Side-chain changes in a minibinder against a Bacillales regulator

The target was a putative transcriptional regulator from Bacillales, possibly a single domain of the full protein. Its site combined a largely nonpolar helical surface with neighbouring strands and loops, and had basic side chains at its edges.

Target sequence: MRVVKNNLRVLMAKHKMDIQDVHEKTGLSRTTISKLYHEESQKLGIDTIAKLCDLFECQIQDLLYLEEADEQ

Starting sequence of the 92-residue minibinder: SMSLPALVSEFARRNRDTLEILYLIHLAFRKEEIEAGEIEEEGEGEEGRYKHFRKLTQLLLRQEVKRTGKFPPVELRAIANMVIRAFLPLMQ

Predicted structure:
Amino acid sequence: MRVVKNNLRVLMAKHKMDIQDVHEKTGLSRTTISKLYHEESQKLGIDTIAKLCDLFECQIQDLLYLEEADEQ
Amino acid sequence: SMSLPALVSEFARRNRDTLEILYLIHLAFRKEEIEAGEIEEEGEGEEGRYKHFRKLTQLLLRQEVKRTGKFPPVELRAIANMVIRAFLPLMQ
Repeated sequence: MRVVKNNLRVLMAKHKMDIQDVHEKTGLSRTTISKLYHEESQKLGIDTIAKLCDLFECQIQDLLYLEEADEQ
Repeated sequence: SMSLPALVSEFARRNRDTLEILYLIHLAFRKEEIEAGEIEEEGEGEEGRYKHFRKLTQLLLRQEVKRTGKFPPVELRAIANMVIRAFLPLMQ
């Protein structure tokens, strides 16, 4: 089974931004950003994806990827 | 020199993994709407059934237009529907 993961931590580190910086530049709530940062969210808003890609000037596949998960 | 259907087919194949990500996100939204009683699984036409996937696919296509210029930006909704139809058989 494959699950959706994100590179938000990596992108934030490359751009030297913390959660506050992302909140200020995108308008996304700190809760939304924190949940993505810690891989705690199971859903992604369309606007969230668009805003993060615009902020980091990246494509969707730079922000999101599939990871194999063990099937038990 | 490629026709639009050929461009769509090539785009769907090249972006298969990304489209799968968008499809999984779409299913999560749809599951929530069904559980909340906002929609019925059987009561929608194709337009309504794939609305989230189409919007996500349009986002991907907008990035492709920006990167390559290949698709007409004013028709991205219709092109997204073509991409979805080309993609769904690839899920197997």

All structures and outcomes here came from a computer model's assessment of predicted interfaces, and none was measured.

The binder met the site with two helices. The first ran from target strand residues R2, V4 and L66 to the target loop at K43, L44 and G45. The second lay against the target's I46, I49 and A50, and both reached target I60. Each design made a single change to the baseline, the best design up to that point.

The first design carried L56F, in the binder's second helix, where leucine rested against target I46. The prediction was essentially unchanged, and leucine stayed. Phenylalanine kept the contact with I46 and reached target I49, while binder I25 picked up target V4. The position apparently had room for a larger nonpolar group but gained nothing from it.

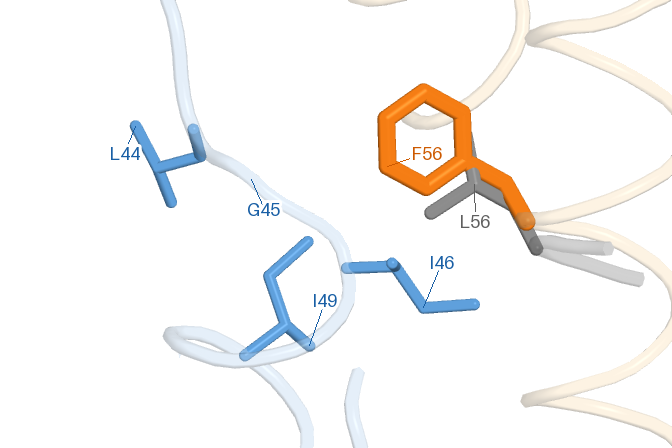
L56F is shown beside target L44, G45, I46 and I49, with the old side chain in gray, the new one in orange and target residues in blue. In every panel, a dashed line is a polar contact in that particular model; the text goes by what most predictions agree on, which may be fewer bonds.

The change K55V replaced the neighbouring lysine, which also lay against target I46. The modelled interface deteriorated, and the change was dropped. Valine still touched I46, so the contacts alone did not explain the loss. A short, beta-branched side chain may have covered the isoleucine less well than the long stem of lysine, or suited the helix less.

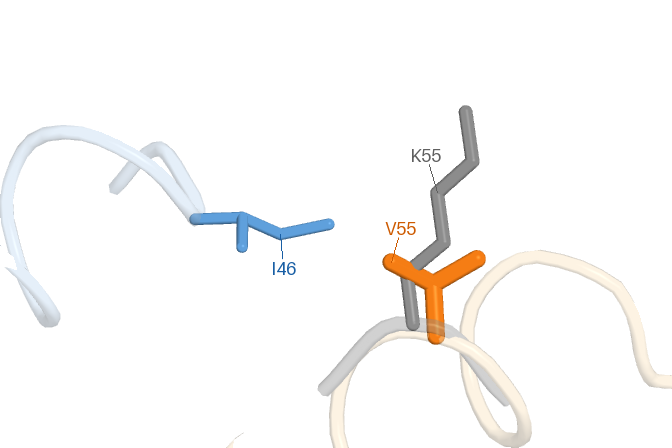
K55V is shown with target I46.

One turn along the second helix, L59Y put an aromatic ring in place of a leucine that touched target I49, A50 and I60. This design came out level with the baseline and was not kept. Tyrosine retained those partners and added target I46. Its ring probably served much as leucine had, as a nonpolar cover for the patch.

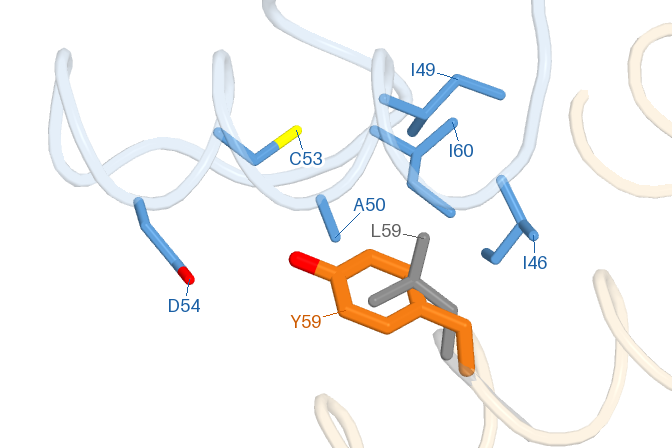
L59Y appears among target I46, I49, A50, C53, D54 and I60.

In the first helix, A28E introduced an acid where alanine had made no steady contact with the target. The design was a better predicted binder and became the baseline. Glutamate made no steady contact either, leaving the gain without an evident structural cause.

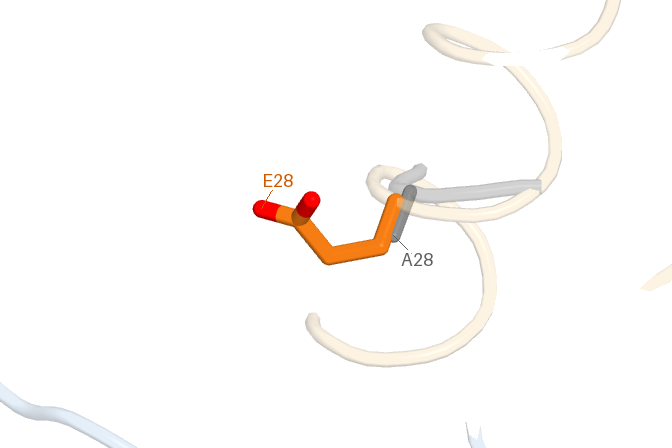
A28E is shown with no target residue near enough to draw.

The next design carried Q63Y in the second helix. The glutamine had hydrogen-bonded to the backbone of target C58 and I60 and leaned on target Q59. The variant came out behind in the prediction, so glutamine remained. Tyrosine bonded instead to the backbone of target A50 and to target D54, and touched target C53 and I60. These contacts seemingly did not replace those of the amide, which can both donate and accept hydrogen bonds along an exposed stretch of backbone.

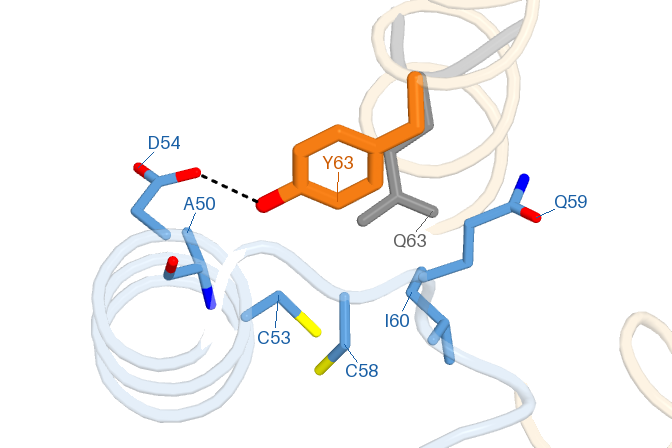
Q63Y is drawn with target A50, C53, D54, C58, Q59 and I60.

The change I21A shortened a first-helix side chain that lay across target V4, L64, Y65 and L66. The modelled interface improved, and I21A joined A28E in the baseline. Alanine touched only V4 and L66, while binder I25 now also reached V4. The isoleucine may have been too bulky for the helix to settle comfortably against the strands, in spite of its wider contacts.

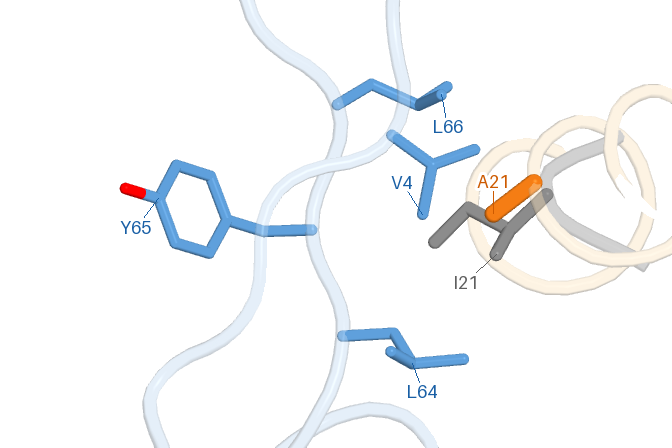
I21A is shown against target V4, L64, Y65 and L66.

In a binder loop, V74D replaced a valine that had no lasting contact with the target. There was neither a predicted gain nor a loss, and the baseline stood. Aspartate also stayed clear of the target, which probably explained the indifference.

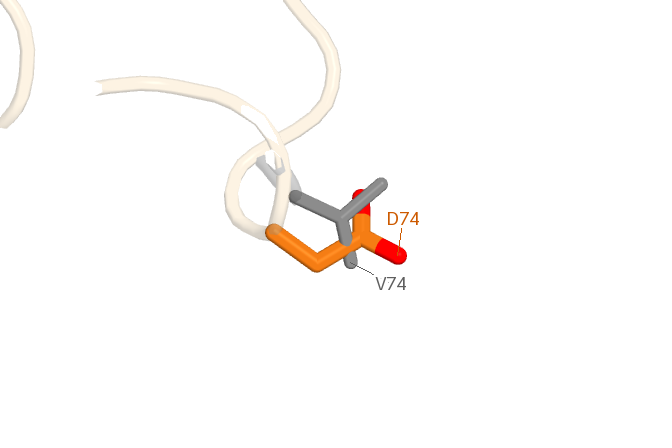
V74D appears with no target residue close enough to be included.

Back in the first helix, L22F enlarged a leucine that rested on target I60. By the model this design was less likely to bind, and it was set aside. Phenylalanine still met I60, and binder D17 gained a contact with target L66. However, binder T18 lost touch with I60, and binder Q63 lost its hydrogen bond to the backbone of target C58. The ring seems to have displaced its neighbours around I60.

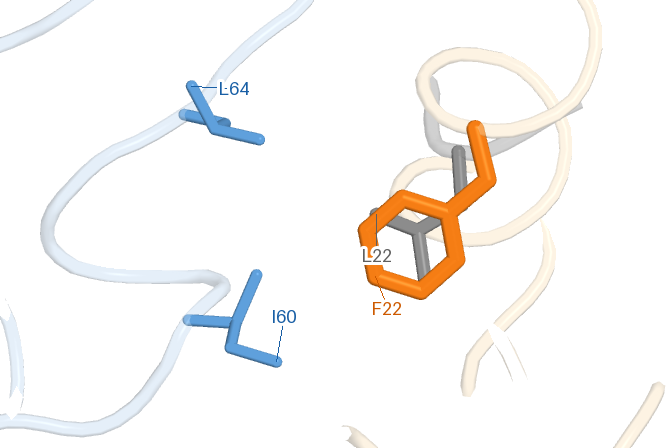
L22F is shown with target I60 and L64.

The change I25Y fell in the first helix, where isoleucine touched target V4 and L44. The result was a large predicted loss, and isoleucine was retained. Tyrosine kept both partners and extended to target I49 and L64. It may have crowded this nonpolar part of the site or buried its hydroxyl without a partner, either of which could outweigh added contact.

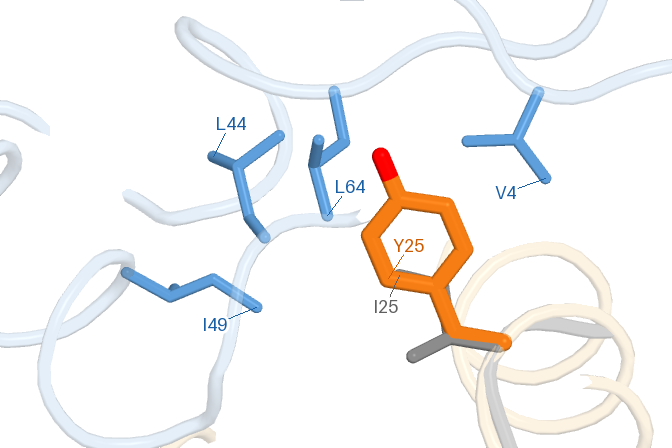
I25Y appears among target V4, L44, I49 and L64.

With E28D, the acid in the first helix was shortened by one methylene group. In the baseline, the glutamate only grazed target K43. The prediction held steady, and glutamate stayed. Aspartate had no persistent target contact, suggesting that the brush with K43 mattered little.

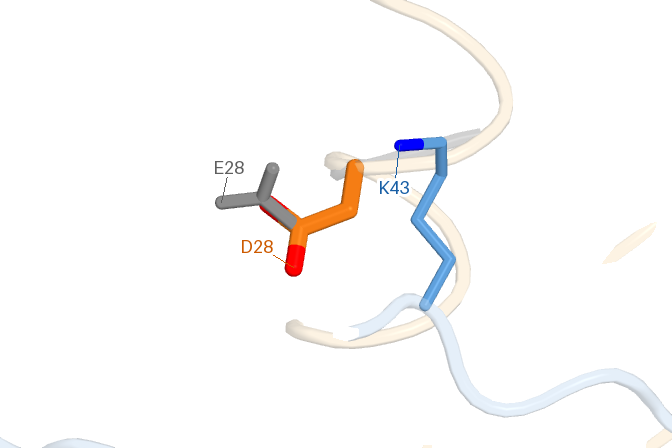
E28D is drawn with target K43.

Another design, L56E, placed an acid in the second helix where leucine met target I46. It was a far poorer predicted binder and was discarded. The model could not settle on a reliable arrangement of the complex, so no new contacts could be assigned. Since leucine and phenylalanine had both served here, the likely cause was the cost of taking a charge out of water and pressing it against a nonpolar surface.

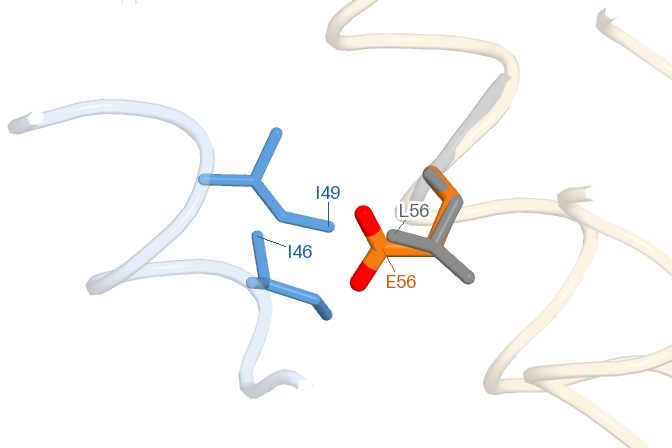
L56E, laid onto the baseline's pose, is shown with target I46 and I49.

The change E28V exchanged the glutamate at the fringe of target K43 for a small nonpolar residue. The design finished about even in the prediction, leaving the baseline as it was. Valine lay against target Q42 and K43. With glutamate, aspartate and valine all faring alike, negative charge was unlikely to be the whole reason for the earlier gain over alanine.

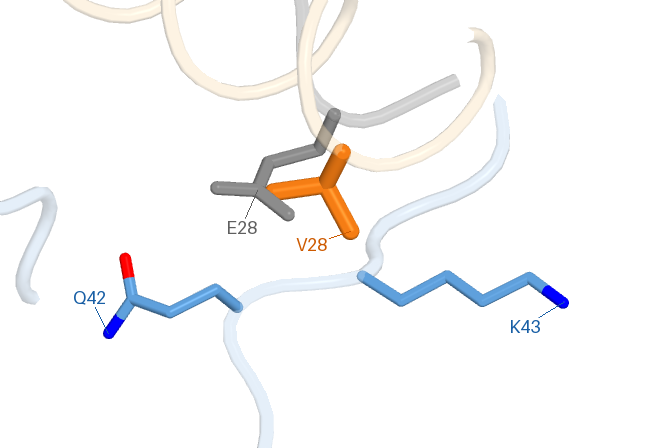
E28V is shown beside target Q42 and K43.

Further along the second helix, R67T replaced an arginine that made only glancing contact with target Q59. The modelled interface was no better or worse, and the change was not carried forward. Threonine likewise skimmed Q59, and binder E28 gained a contact with target Q42. Neither the length nor the charge of the arginine appeared important at this edge.

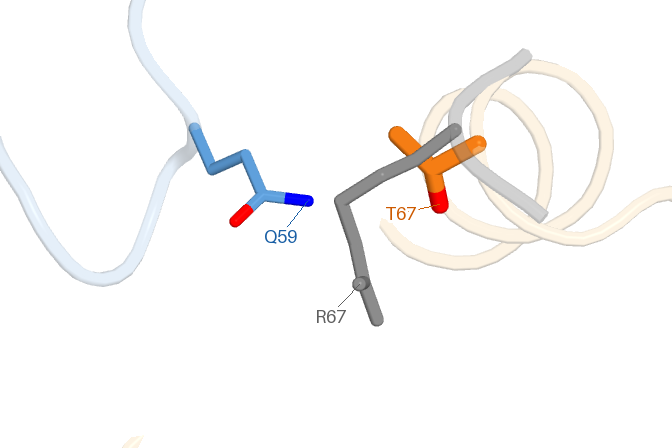
R67T appears with target Q59.

Near the start of the first helix, A6E altered an alanine with no regular partner on the target. The design was about as likely to bind, by the model, and alanine stayed. Glutamate found no partner either, presumably because the position lay outside the interface.

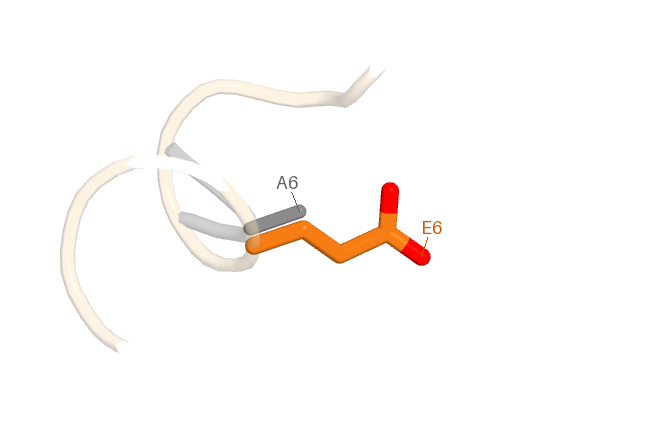
A6E is shown without target residues, none being close enough to draw.

The change T18W put tryptophan in the first helix where threonine touched target I60 and Q61. This design came out far behind in the prediction and was dropped. No dependable placement on the target emerged, so the reason could only be inferred. The indole was probably too large for the space that threonine had occupied.

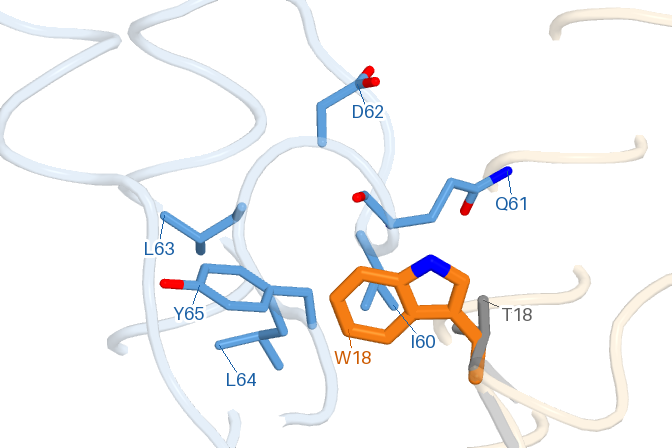
T18W, superimposed on the baseline's pose, is drawn with target I60, Q61, D62, L63, L64 and Y65.

One turn away, A21Y replaced the alanine facing target V4 and L66. The modelled interface deteriorated sharply, and alanine was kept. The binder shifted on the target, with tyrosine touching only L66. Binder D17 and E20 lost their salt bridges to target R2, and binder T18 parted from target I60. A new contact between binder L24 and target L66, and a salt bridge from binder E38 to target K43, did not compensate. Alanine, isoleucine and tyrosine thus fared progressively worse with size, consistent with a helix that needed to approach the strands closely.

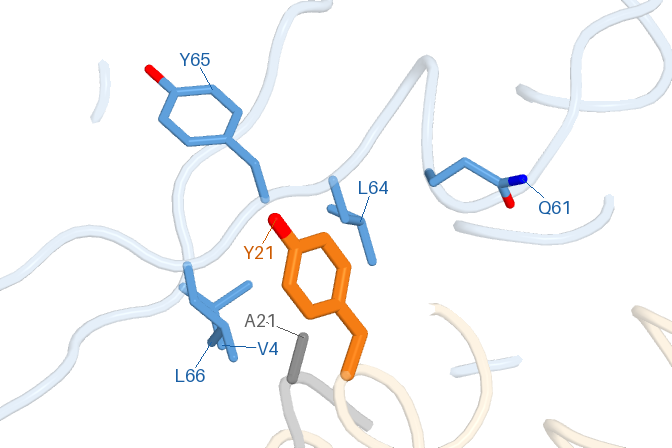
A21Y is shown with target V4, Q61, L64, Y65 and L66.

In the second helix, L59K substituted lysine for the leucine lying over target I49, A50 and I60. The predicted loss was large, and leucine remained. Lysine still touched A50 and I60 but no longer I49. Given that tyrosine had been tolerated, the trouble was probably a charged group on a nonpolar patch, together with poorer coverage of it.

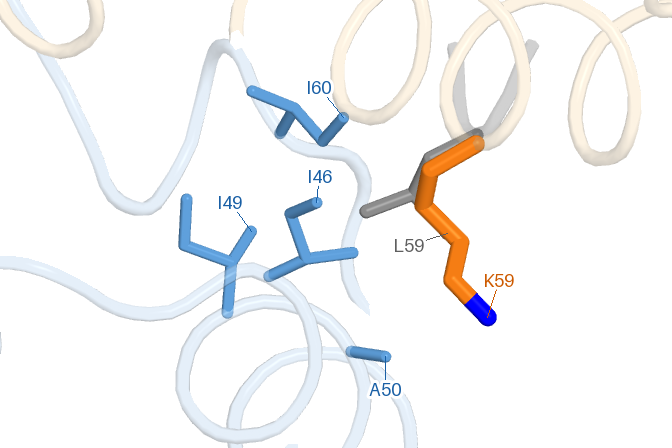
L59K appears with target I46, I49, A50 and I60.

The best design overall carried A28E and I21A. It was a far better predicted binder than the start, and its interface was modelled with confidence.

Final sequence: SMSLPALVSEFARRNRDTLEALYLIHLEFRKEEIEAGEIEEEGEGEEGRYKHFRKLTQLLLRQEVKRTGKFPPVELRAIANMVIRAFLPLMQ

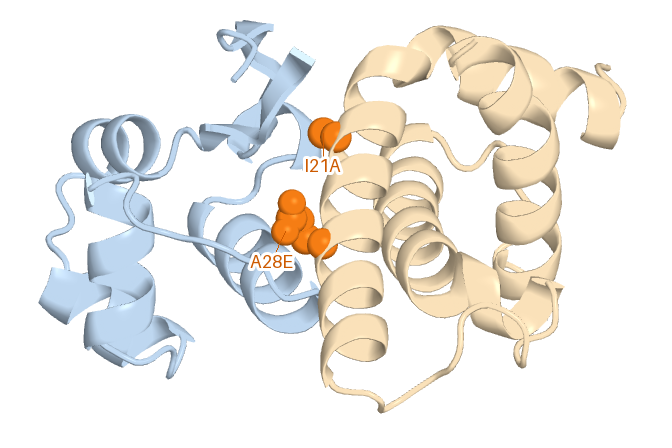
The whole final complex is shown with the target in pale blue, the binder in pale orange and the side chains changed by I21A and A28E as orange spheres.

Taken together, the predictions favored a closely fitted nonpolar centre. On the binder's first helix, this meant a small residue such as alanine at position 21, facing target V4 and L66, and isoleucine at 25, between target V4 and L44. It also meant the moderately sized T18 and L22 against target I60. On the second helix, positions 56 and 59 called for uncharged, largely nonpolar side chains over target I46, I49 and A50, where leucine sufficed and an aromatic ring was tolerated. Binder L24, F29 and L60 completed this surface but were not varied.

Around the centre, the predictions favored glutamine at binder position 63 for its bonds to the target backbone, lysine over valine at 55, and glutamate over alanine at 28, with aspartate or valine doing about as well. The best design also kept salt bridges from binder D17 and E20 to target R2 and from binder E32 to target K43, though these were not tested directly. The changes at binder positions 6, 67 and 74 made little difference. The main things to avoid, by the model, were aromatic bulk at binder positions 18, 21, 22 and 25, and charge at 56 or 59.